Researcher: The target is an excisionase family DNA-binding protein from Amycolatopsis.
Target sequence: MRIATRAGRPAHYTISQAASMLGVGEPRIHRAIRLGTLRAERRNGRLVIPAPALIKLLGRPMVGGAG
Starting nanobody, numbered straight along the chain: QVQLVESGGGLVQTGGSLRLSCAASGRTSSILAMGWFRQAPGKEREFVSSIVLLGDIMFYANSVKGRFTISRDNAKNTVYLQMNSLKAEDTAVYYCAANTRGLYGVIPAATYDYWGQGTQVTVSS

Structure prediction before any mutation:
Amino acid sequence: MRIATRAGRPAHYTISQAASMLGVGEPRIHRAIRLGTLRAERRNGRLVIPAPALIKLLGRPMVGGAG
Amino acid sequence: QVQLVESGGGLVQTGGSLRLSCAASGRTSSILAMGWFRQAPGKEREFVSSIVLLGDIMFYANSVKGRFTISRDNAKNTVYLQMNSLKAEDTAVYYCAANTRGLYGVIPAATYDYWGQGTQVTVSS
């Protein structure tokens, strides 16, 4: 699978931004982080999601399950 | 409800180009991703490309990378598939698809809850 992103997009997403992008509640994002299915980092004391981690999650070939 | 209408299919020679369009109407504010699938006779429907609308994140099947480009027009709720360097194996009915119920992945057809009726693309030598 080839993945492309537009120039000028953020290198990291907040929890709120990731939730909005995927159409899910923030608790679902926190659960994915806790279970290790979505990588997160701390930046300036705040938990953020690197763009590559979000793209990797979305680009998996499996049928979407509950997370 | 969401309705999707594909257009732009046709007959083209190997090496040629076509641009497909998918116009979305209805409750389009609920759409999280739009994509393209294709189905050749006797085969299962396969993923071609998709775009996650928030963030404009684009995904491509390996078989089309470098040849096909997905894009969108925000003002018109329309997604495009520019298909270049067409090959005979690209011959198929192309379907537009949309997800409105939450994204857990972009590749499985089951991810998408709305589908267009399809547009035929035929690549001849």
């Amino acid at each position: 699978m080839r993945i492309a992103t537009r120039a000028g997009r953020p290198a990291h997403y907040t929890i709120s931004q990731a939730a909005s992008m995927l159409g899910v509640g923030e608790p679902r994002i926190h659960r994915a982080i806790r279970l290790g299915t979505l990588r997160a980092e701390r930046r300036n004391g705040r938990l953020v999601i690197p763009a590559p981690a979000l793209i990797k999650l979305l680009g998996r070939p499996m049928v979407g399950g509950a997370g | 409800q969401v309705q999707l209408v594909e257009s732009g299919g046709g007959l083209v020679q190997t090496g040629g180009s076509l641009r497909l369009s998918c116009a979305a109407s209805g409750r389009t504010s609920s759409i999280l991703a739009m994509g393209w699938f294709r189905q050749a006779p006797g085969k299962e429907r396969e993923f071609v490309s998709s775009i996650v609308l928030l963030g404009d994140i684009m995904f491509y099947a390996n078989s089309v990378k470098g040849r096909f480009t997905i894009s969108r027009d925000n003002a018109k709720n329309t997604v495009y598939l520019q298909m270049n360097s067409l090959k005979a194996e690209d011959t198929a009915v192309y379907y537009c698809a949309a997800n409105t119920r939450g994204l857990y992945g972009v590749i499985p057809a089951a991810t998408y809850d709305y589908w267009g009726q399809g547009t035929q693309v035929t690549v001849s030598s």
Treat the structures and every binding effect discussed here as computed predictions, not measurements.

Step 1 makes three mutations in CDR2 of the nanobody: valine 52 to serine, leucine 54 to glycine and aspartate 56 to glutamine. True or false: together they boost the binder's affinity for the target.

Modeller: False; predicted affinity goes down, and by a large margin. In the starting design, binder Val52 packs against target Met21, and Leu54 covers target Ser20 and Met21. Binder Asp56 forms a salt bridge with target Arg6. The triple mutant has no reliably placed complex, so its new contacts can't be read. A likely reason is that the set strips out greasy surface and a negative charge together, though nothing here separates the three. The starting design remains the parent sequence.

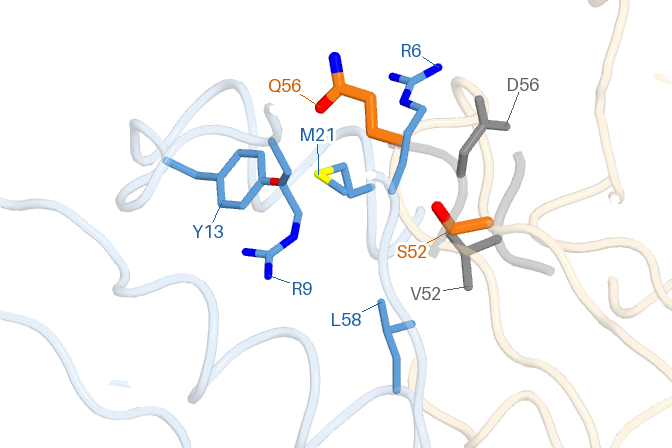
Binder mutations aspartate 56 to glutamine and valine 52 to serine, drawn with target Arg6, Arg9, Tyr13, Met21 and Leu58; the old side chains are gray, the new ones orange and the target's residues blue. Throughout, dashed lines are the polar contacts of just the one model drawn; the text goes by what most predictions agree on, which may be fewer bonds.

Researcher: Step 2 moves to CDR3, with glycine 105 to tyrosine and valine 106 to glycine. What would you expect this pair to do to the strength of binding, if anything?

Modeller: Probably weaken it, and the predicted loss is large. In the parent sequence, binder Gly105 only grazes target Leu58. Its neighbour Val106 does more, pairing backbone to backbone with Leu58 and packing its side chain there. The model finds no trustworthy pose for the double mutant. Glycine at 106 has no side chain to offer Leu58, which may contribute, but the bulky tyrosine next door arrives at the same time. Neither mutation is kept.

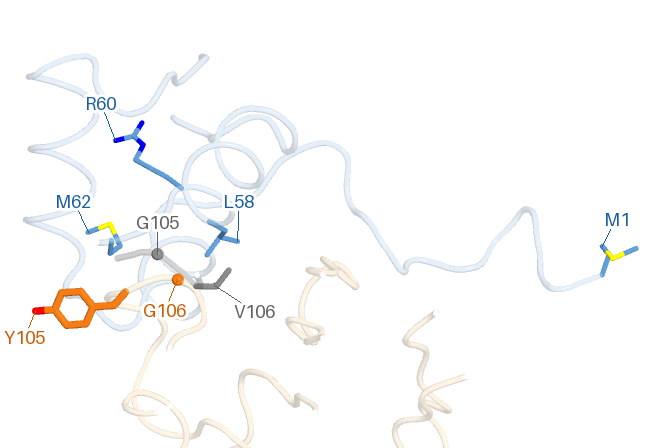
Binder mutations valine 106 to glycine and glycine 105 to tyrosine, with target Met1, Leu58, Arg60 and Met62.

Researcher: Step 3 combines leucine 54 to isoleucine and aspartate 56 to glycine in CDR2 with glycine 105 to serine in CDR3. Summarise the binding consequence for the target.

Modeller: Enhanced binding, according to the prediction. Binder Ile54 still packs on target Ser20 and Met21, as leucine did. Gly56 gives up the salt bridge to target Arg6 and gains no steady contact. At 105, the new serine side chain hydrogen-bonds to the target backbone at Leu58 and Arg60, and nearby binder Ile107 now also packs on Arg60. Those added contacts may outweigh the lost salt bridge, but the three mutations come as a set and can't be credited singly. All three carry forward into a new parent sequence.

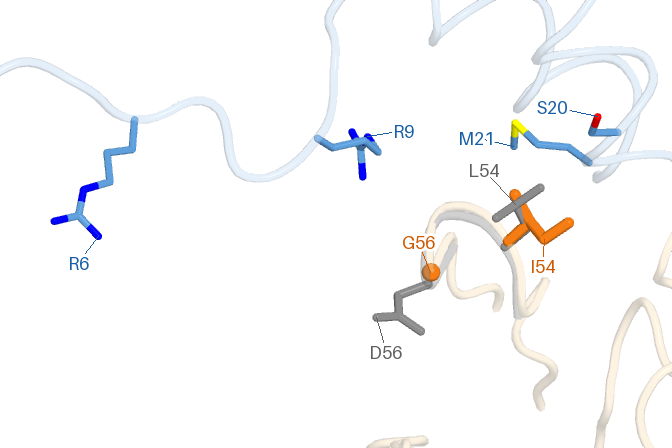
Binder mutations leucine 54 to isoleucine and aspartate 56 to glycine, with target Arg6, Arg9, Ser20 and Met21.

Researcher: Step 4 is a single mutation in CDR1, leucine 32 to valine. Evaluate how it affects this binder compared with the parent sequence.

Modeller: It probably outperforms the parent. Binder Leu32 packs on target Gly23; the shorter Val32 packs on both Leu22 and Gly23. A smaller hydrophobic side chain seems to suit this spot better, and because this is the only mutation, the predicted gain belongs to it. Val32 joins the parent sequence.

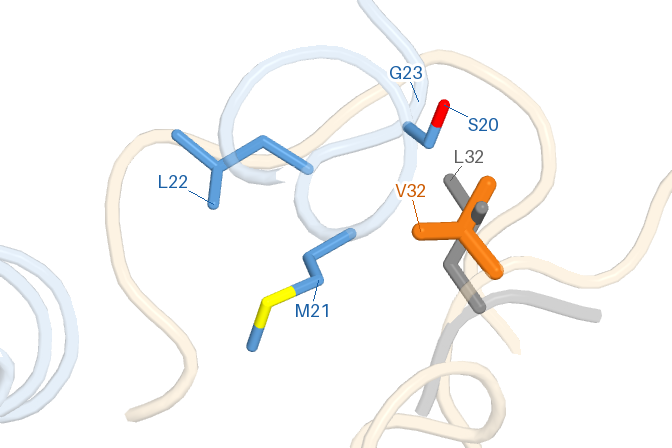
Binder mutation leucine 32 to valine, with target Ser20, Met21, Leu22 and Gly23.

Researcher: Step 5 mutates phenylalanine 59 to valine in CDR2, plus leucine 103 to tyrosine and tyrosine 104 to arginine in CDR3. Is this variant worse at binding the target than the parent sequence?

Modeller: Yes, it is predicted to be far worse. Binder Phe59 spreads over target Met1, Ile3, Ile55, Leu58 and Gly59, while Val59 reaches only Met1 and Ile3. Tyr103 keeps leucine's backbone pairing with target Leu22 and its packing on Leu22 and Leu58, and its side chain adds a hydrogen bond to the backbone of Met21. Tyr104 had both packed on and hydrogen-bonded to target Arg28; Arg104 does neither. Two positive charges are poor partners, which may add to the loss of aromatic surface at 59. The shares can't be divided, and the parent sequence stands.

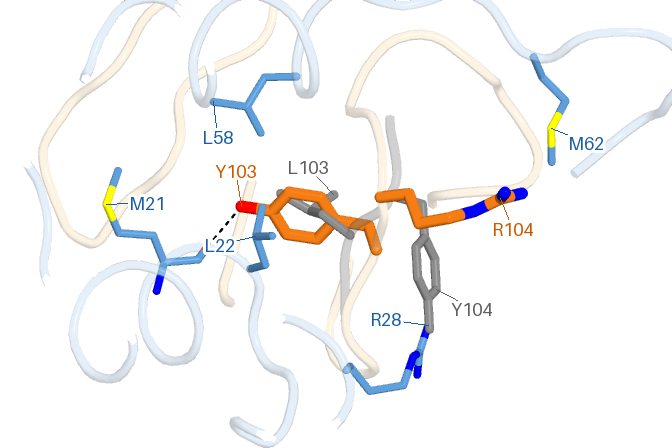
Binder mutations leucine 103 to tyrosine and tyrosine 104 to arginine, with target Met21, Leu22, Arg28, Leu58 and Met62.

Researcher: Step 6 stays in CDR3: serine 105 back to glycine, isoleucine 107 to threonine and proline 108 to arginine. Is this a stronger or a weaker candidate for binding the target?

Modeller: Weaker, it seems, with a large predicted drop. Binder Ser105 loses its side-chain hydrogen bonds to the backbone of target Leu58 and Arg60, though Gly105 does pair backbone to backbone with Leu58. Ile107 had packed on target Met1, Gly59, Arg60 and Pro61; Thr107 just grazes Gly59. Arg108 rests on Pro61 where Pro108 had rested on Met62. The smaller, more polar threonine plausibly costs hydrophobic contact, but the three mutations remain entangled. None is retained.

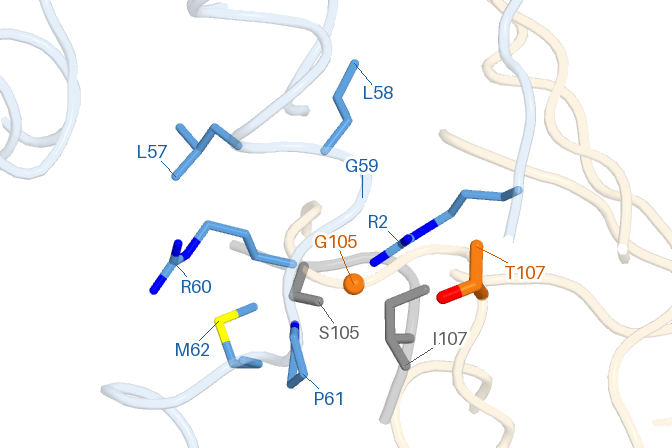
Binder mutations isoleucine 107 to threonine and serine 105 to glycine, with target Arg2, Leu57, Leu58, Gly59, Arg60, Pro61 and Met62.

Researcher: Step 7 pairs phenylalanine 59 to histidine in CDR2 with leucine 103 to arginine in CDR3. True or false: this boosts affinity for the target.

Modeller: False; affinity is predicted to fall sharply. Before the change, binder Phe59 covers target Met1, Ile3, Ile55, Leu58 and Gly59, and Leu103 pairs with the backbone of Leu22 while packing on Leu22 and Leu58. No dependable arrangement emerges for the mutant. Both replacements are more polar, a poor match for a largely hydrophobic patch, but their effects aren't separated. The parent sequence is unchanged.

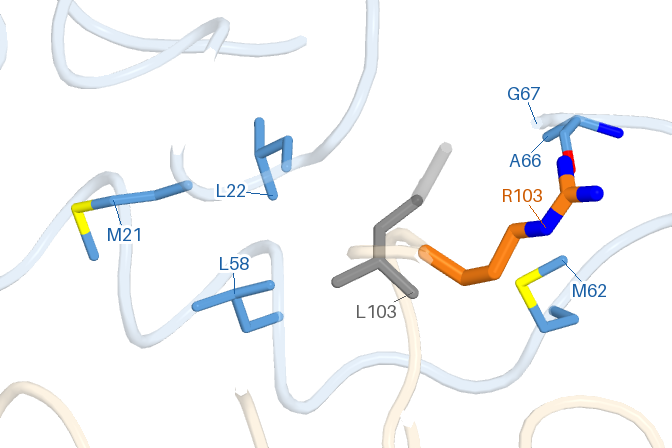
Binder mutation leucine 103 to arginine, with target Met21, Leu22, Leu58, Met62, Ala66 and Gly67.

Researcher: Step 8 tests isoleucine 107 to tryptophan alone, in CDR3. What do you expect it to do to the strength of binding?

Modeller: Probably weaken it, and severely. Binder Ile107 sits against target Met1, Gly59, Arg60 and Pro61. With tryptophan there, the model no longer settles on a convincing complex. Tryptophan is much larger than isoleucine, so crowding is a reasonable guess, although no mutant contacts are available to confirm it. As a lone mutation, it does carry the whole predicted loss. Ile107 stays.

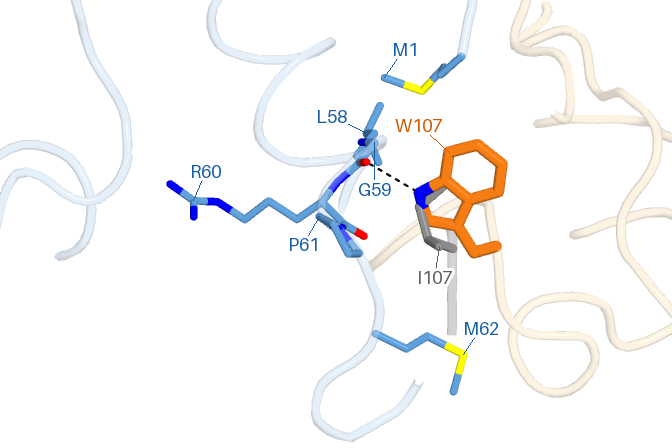
Binder mutation isoleucine 107 to tryptophan, with target Met1, Leu58, Gly59, Arg60, Pro61 and Met62.

Researcher: Step 9 has isoleucine 57 to methionine in CDR2 and tyrosine 104 to glutamine in CDR3. Summarise the binding consequence.

Modeller: Reduced binding, by a wide predicted margin. Binder Ile57 packs on target Arg9, Met21 and Ile55. Met57 keeps the last two, adds Tyr13 and Leu54, and lets go of Arg9. Gln104 loses both the hydrogen bond and the packing that Tyr104 made with target Arg28, leaving light touches on Leu57 and Leu58. Elsewhere, binder Val32 comes off Gly23, and Asn62 drops its hydrogen bond to the backbone of Met1. Losing the tyrosine's aromatic ring beside Arg28 may matter, but the pair doesn't isolate it. Neither mutation is adopted.

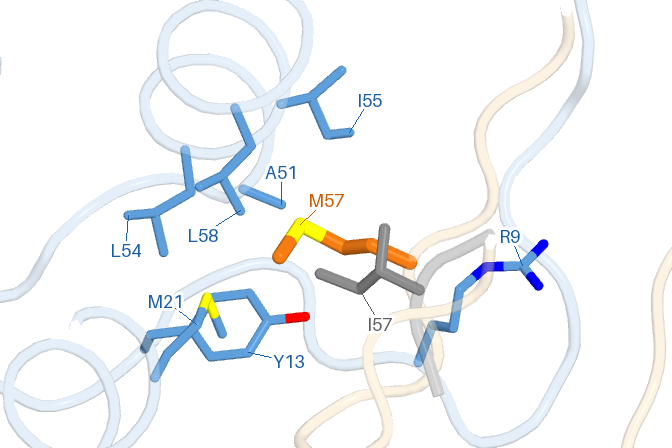
Binder mutation isoleucine 57 to methionine, with target Arg9, Tyr13, Met21, Ala51, Leu54, Ile55 and Leu58.

Researcher: Step 10 mutates phenylalanine 59 to leucine in CDR2, with glycine 102 to serine and valine 106 to leucine in CDR3. Evaluate it against the parent sequence.

Modeller: It probably underperforms the parent, and heavily. Binder Leu59 holds only target Ile3 and Leu58, a fraction of what Phe59 covers. Ser102 gains a side-chain hydrogen bond to the backbone of target Gly23, where Gly102 had only brushed Leu22, Gly23 and Val24. Leu106 preserves both the backbone pairing and the packing on Leu58. Binder Val52 and Ile57 even pick up Met21 and Leu58 respectively. The smaller side chain at 59 is the clearest contact loss, though not a proven cause. The parent sequence continues as it was.

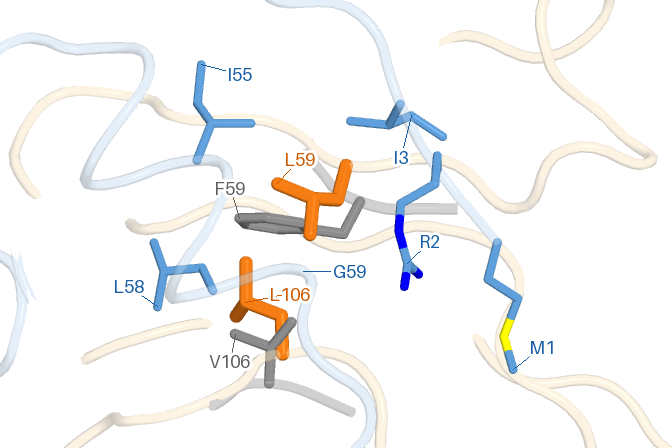
Binder mutations phenylalanine 59 to leucine and valine 106 to leucine, with target Met1, Arg2, Ile3, Ile55, Leu58 and Gly59.

Researcher: Step 11 joins isoleucine 31 to asparagine in CDR1 with serine 105 to glycine in CDR3. Is the result worse at binding than the parent sequence?

Modeller: Yes, it is predicted to be worse. Binder residue 31 has no steady target contact either before or after. Ser105 gives up its side-chain hydrogen bonds to the backbone of target Leu58 and Arg60, and Gly105 only skims Leu57 and Leu58. Binder Val52 gains packing on Leu58. The lost hydrogen bonds are a plausible reason, since glycine has no side chain to make them, but asparagine 31 isn't ruled out. Both positions revert to the parent's residues.

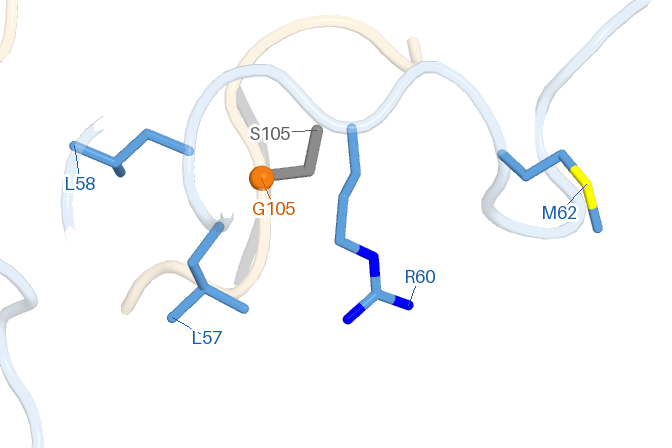
Binder mutation serine 105 to glycine, with target Leu57, Leu58, Arg60 and Met62.

Researcher: Step 12 is glycine 102 to phenylalanine, alone in CDR3. Is it a stronger or a weaker candidate?

Modeller: Weaker, it seems, and much so in the prediction. Binder Gly102 merely brushes target Leu22, Gly23 and Val24, whereas Phe102 packs firmly on Val24. Val52 also gains Met21. Against that, binder Tyr104 loses its hydrogen bond to and packing on target Arg28. The large new ring may disturb its neighbourhood, so a better local contact comes at a cost nearby. Gly102 remains in the parent sequence.

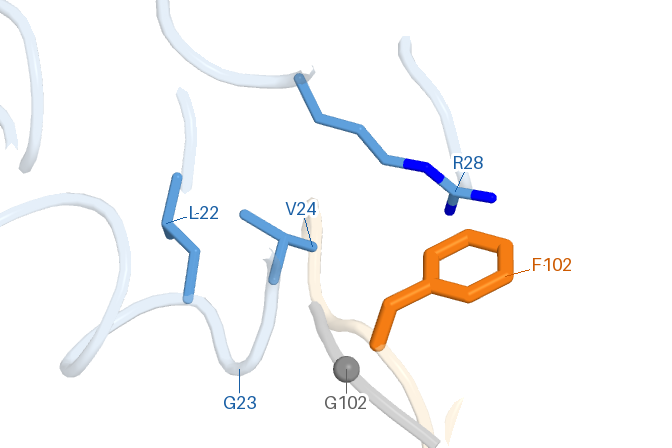
Binder mutation glycine 102 to phenylalanine, with target Leu22, Gly23, Val24 and Arg28.

Researcher: Step 13 brings isoleucine 57 to asparagine in CDR2 together with glycine 102 to arginine in CDR3. True or false: affinity goes up.

Modeller: False; the predicted affinity goes down, by a lot. Binder Ile57 had packed on target Arg9, Met21 and Ile55, and Gly102 had lightly touched Leu22, Gly23 and Val24. The mutant complex isn't placed with any certainty. Asparagine is a polar stand-in for a hydrophobic side chain, and arginine puts bulk and charge where there was none; either could hurt. The parent sequence holds.

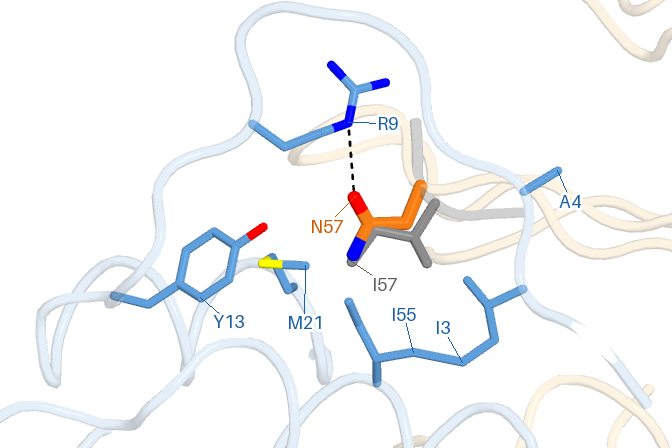
Binder mutation isoleucine 57 to asparagine, with target Ile3, Ala4, Arg9, Tyr13, Met21 and Ile55.

Researcher: Step 14 spans three loops: valine 32 to tyrosine in CDR1, isoleucine 54 to leucine in CDR2 and valine 106 to serine in CDR3. What would you expect?

Modeller: Probably a large loss of binding strength. In the parent sequence, binder Val32 packs on target Leu22 and Gly23, Ile54 on Ser20 and Met21, and Val106 on Leu58, with backbone pairing as well. The mutant yields no pose worth interpreting. Tyrosine is far bulkier than valine and serine is more polar, so two of these swaps look unfavourable on simple grounds, but the blame can't be assigned. All three are dropped.

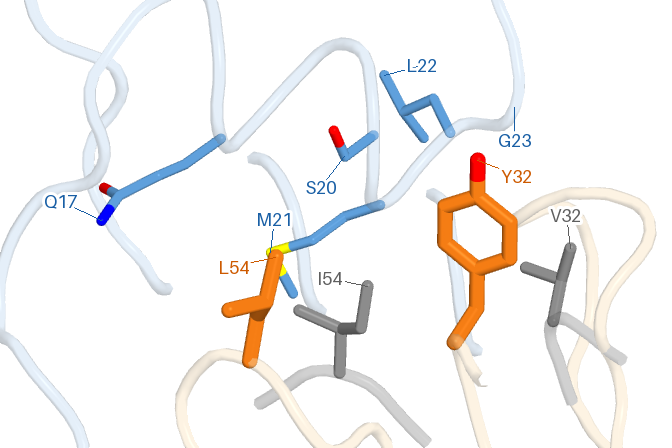
Binder mutations valine 32 to tyrosine and isoleucine 54 to leucine, with target Gln17, Ser20, Met21, Leu22 and Gly23.

Researcher: Step 15 is valine 52 to isoleucine by itself, in CDR2. Summarise its consequence for binding.

Modeller: Reduced binding, and the predicted drop is large. At the site itself little looks wrong: binder Val52 only grazes target Met21 and Leu58, while Ile52 packs on Leu58. The losses lie elsewhere. Binder Phe47 no longer packs on Met1, Asn62 loses its hydrogen bond to the Met1 backbone, and Lys65 comes away from Arg2. Perhaps the slightly larger side chain shifts how the binder sits. Val52 is kept.

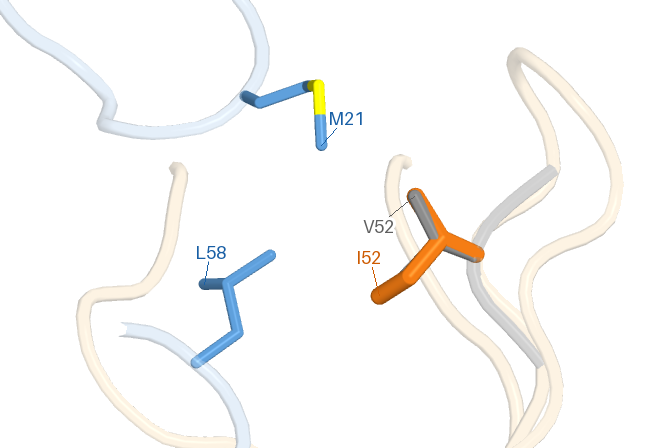
Binder mutation valine 52 to isoleucine, with the old binder laid onto the new pose and target Met21 and Leu58 shown.

Researcher: Step 16 has isoleucine 31 to asparagine in CDR1 and glycine 56 to aspartate in CDR2. Evaluate the pair against the parent sequence.

Modeller: It probably outperforms the parent. The contacts don't explain why. Binder residue 31 still has no steady partner, and Asp56 has none either, whereas the backbone of Gly56 had hydrogen-bonded to target Arg9. Binder Leu103 loses its packing on Leu22 and Leu58, and the one gain is Val52 packing on Leu58. Asp56 restores the starting residue, yet the salt bridge to Arg6 doesn't reappear. Both mutations carry forward, with credit undivided.

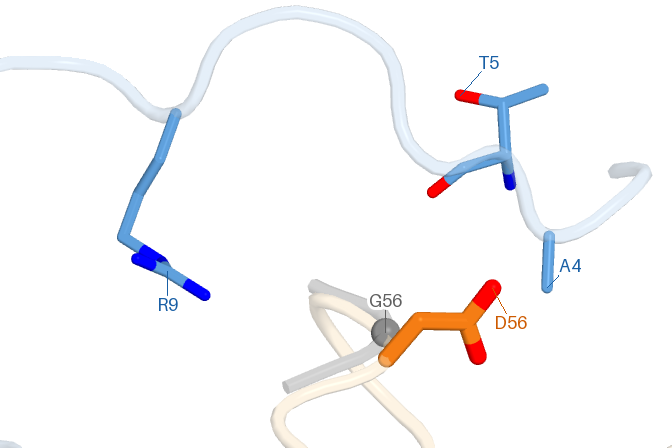
Binder mutation glycine 56 to aspartate, with target Ala4, Thr5 and Arg9.

Researcher: Step 17 is phenylalanine 59 to serine alone, in CDR2. Is it worse at binding than the parent sequence?

Modeller: Yes, much worse by the prediction. In the current parent sequence, binder Phe59 packs on target Ile55, Leu58 and Gly59. With serine there, the model can't place the complex convincingly. Serine is small and polar, so it probably can't replace the hydrophobic surface of the ring. Here the predicted loss traces to position 59 alone. Phe59 stays.

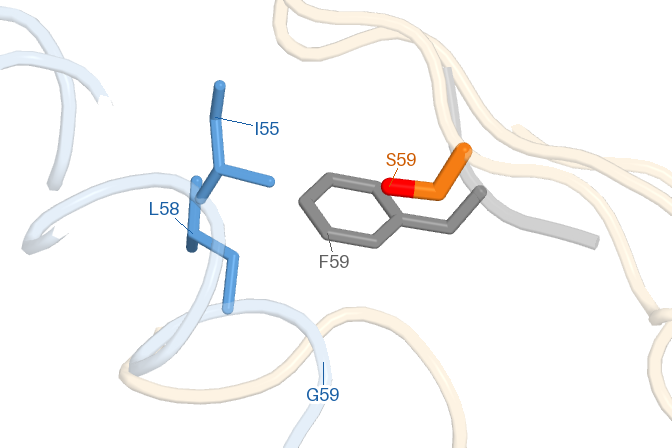
Binder mutation phenylalanine 59 to serine, with target Ile55, Leu58 and Gly59.

Researcher: Step 18 gathers three CDR3 mutations: glycine 102 to glutamine, valine 106 to alanine and proline 108 to phenylalanine. Is it a stronger or a weaker candidate?

Modeller: Weaker, it seems, again by a large predicted margin. Binder Gln102 packs on target Val24, and Ala106 keeps both the pairing and the packing on Leu58. Phe108 holds Met62 but loses the Val63 contact that Pro108 had. Leu103 regains Leu22 and Leu58, yet Val32 loses Leu22, Val52 loses Leu58, and Ser105 loses its hydrogen bond to the Leu58 backbone. The added bulk at 102 and 108 may unsettle these neighbours, though the set doesn't show which mutation matters. The parent sequence is unchanged.

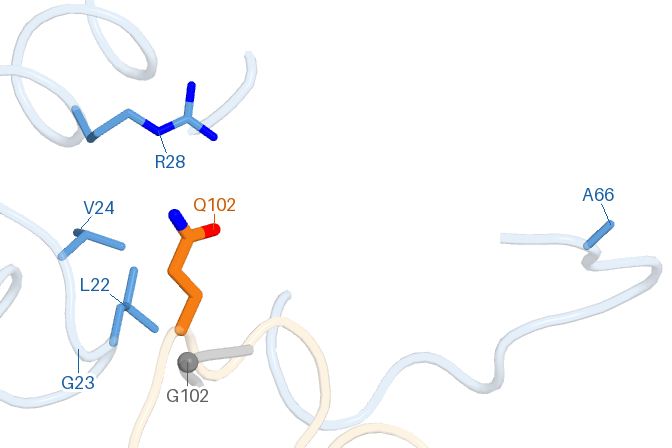
Binder mutation glycine 102 to glutamine, with target Leu22, Gly23, Val24, Arg28 and Ala66.

Researcher: Which design is best overall?

Modeller: The one from step 16, predicted to bind far better than the starting design. It differs from the start by Asn31, Val32, Ile54 and Ser105; position 56 is back to aspartate.
Best design: QVQLVESGGGLVQTGGSLRLSCAASGRTSSNVAMGWFRQAPGKEREFVSSIVLIGDIMFYANSVKGRFTISRDNAKNTVYLQMNSLKAEDTAVYYCAANTRGLYSVIPAATYDYWGQGTQVTVSS

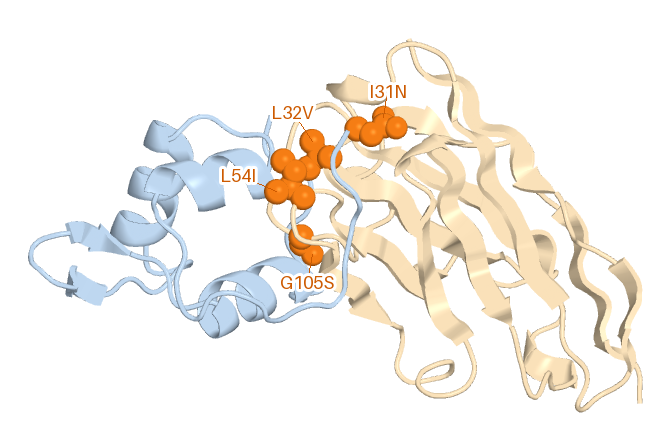
The whole final complex, with the target pale blue, the binder pale orange and the side chains that differ from the start as orange spheres.

Researcher: What does this target want from a binder?

Modeller: The predictions favor a snug, mostly hydrophobic surface with a few well-placed polar contacts. In CDR2, position 59 wants phenylalanine against target Ile55, Leu58 and Gly59: serine alone fails there, and valine, leucine and histidine fail in combinations. Position 52 favors valine, since even isoleucine is costly. Isoleucine looks suitable at 54, facing Ser20 and Met21, and at 57, facing Met21 and Ile55, though that evidence comes from combined mutations.

In CDR1, valine at 32 fits Leu22 and Gly23 better than leucine does. In CDR3, keep glycine at 102, where phenylalanine alone is harmful, and isoleucine at 107, where tryptophan is. Tyrosine at 104, beside Arg28, serine at 105, reaching the backbone of Leu58 and Arg60, and valine at 106, against Leu58, are all favored, but less certainly, because their replacements were always tested in company. The same caution covers Leu103 and Pro108. Positions 31 and 56 stay unresolved.

Above all, avoid polar side chains in the hydrophobic patch, extra bulk in tight places, and judging a mutation by its own new contact alone: several gain one locally while the predicted binding falls.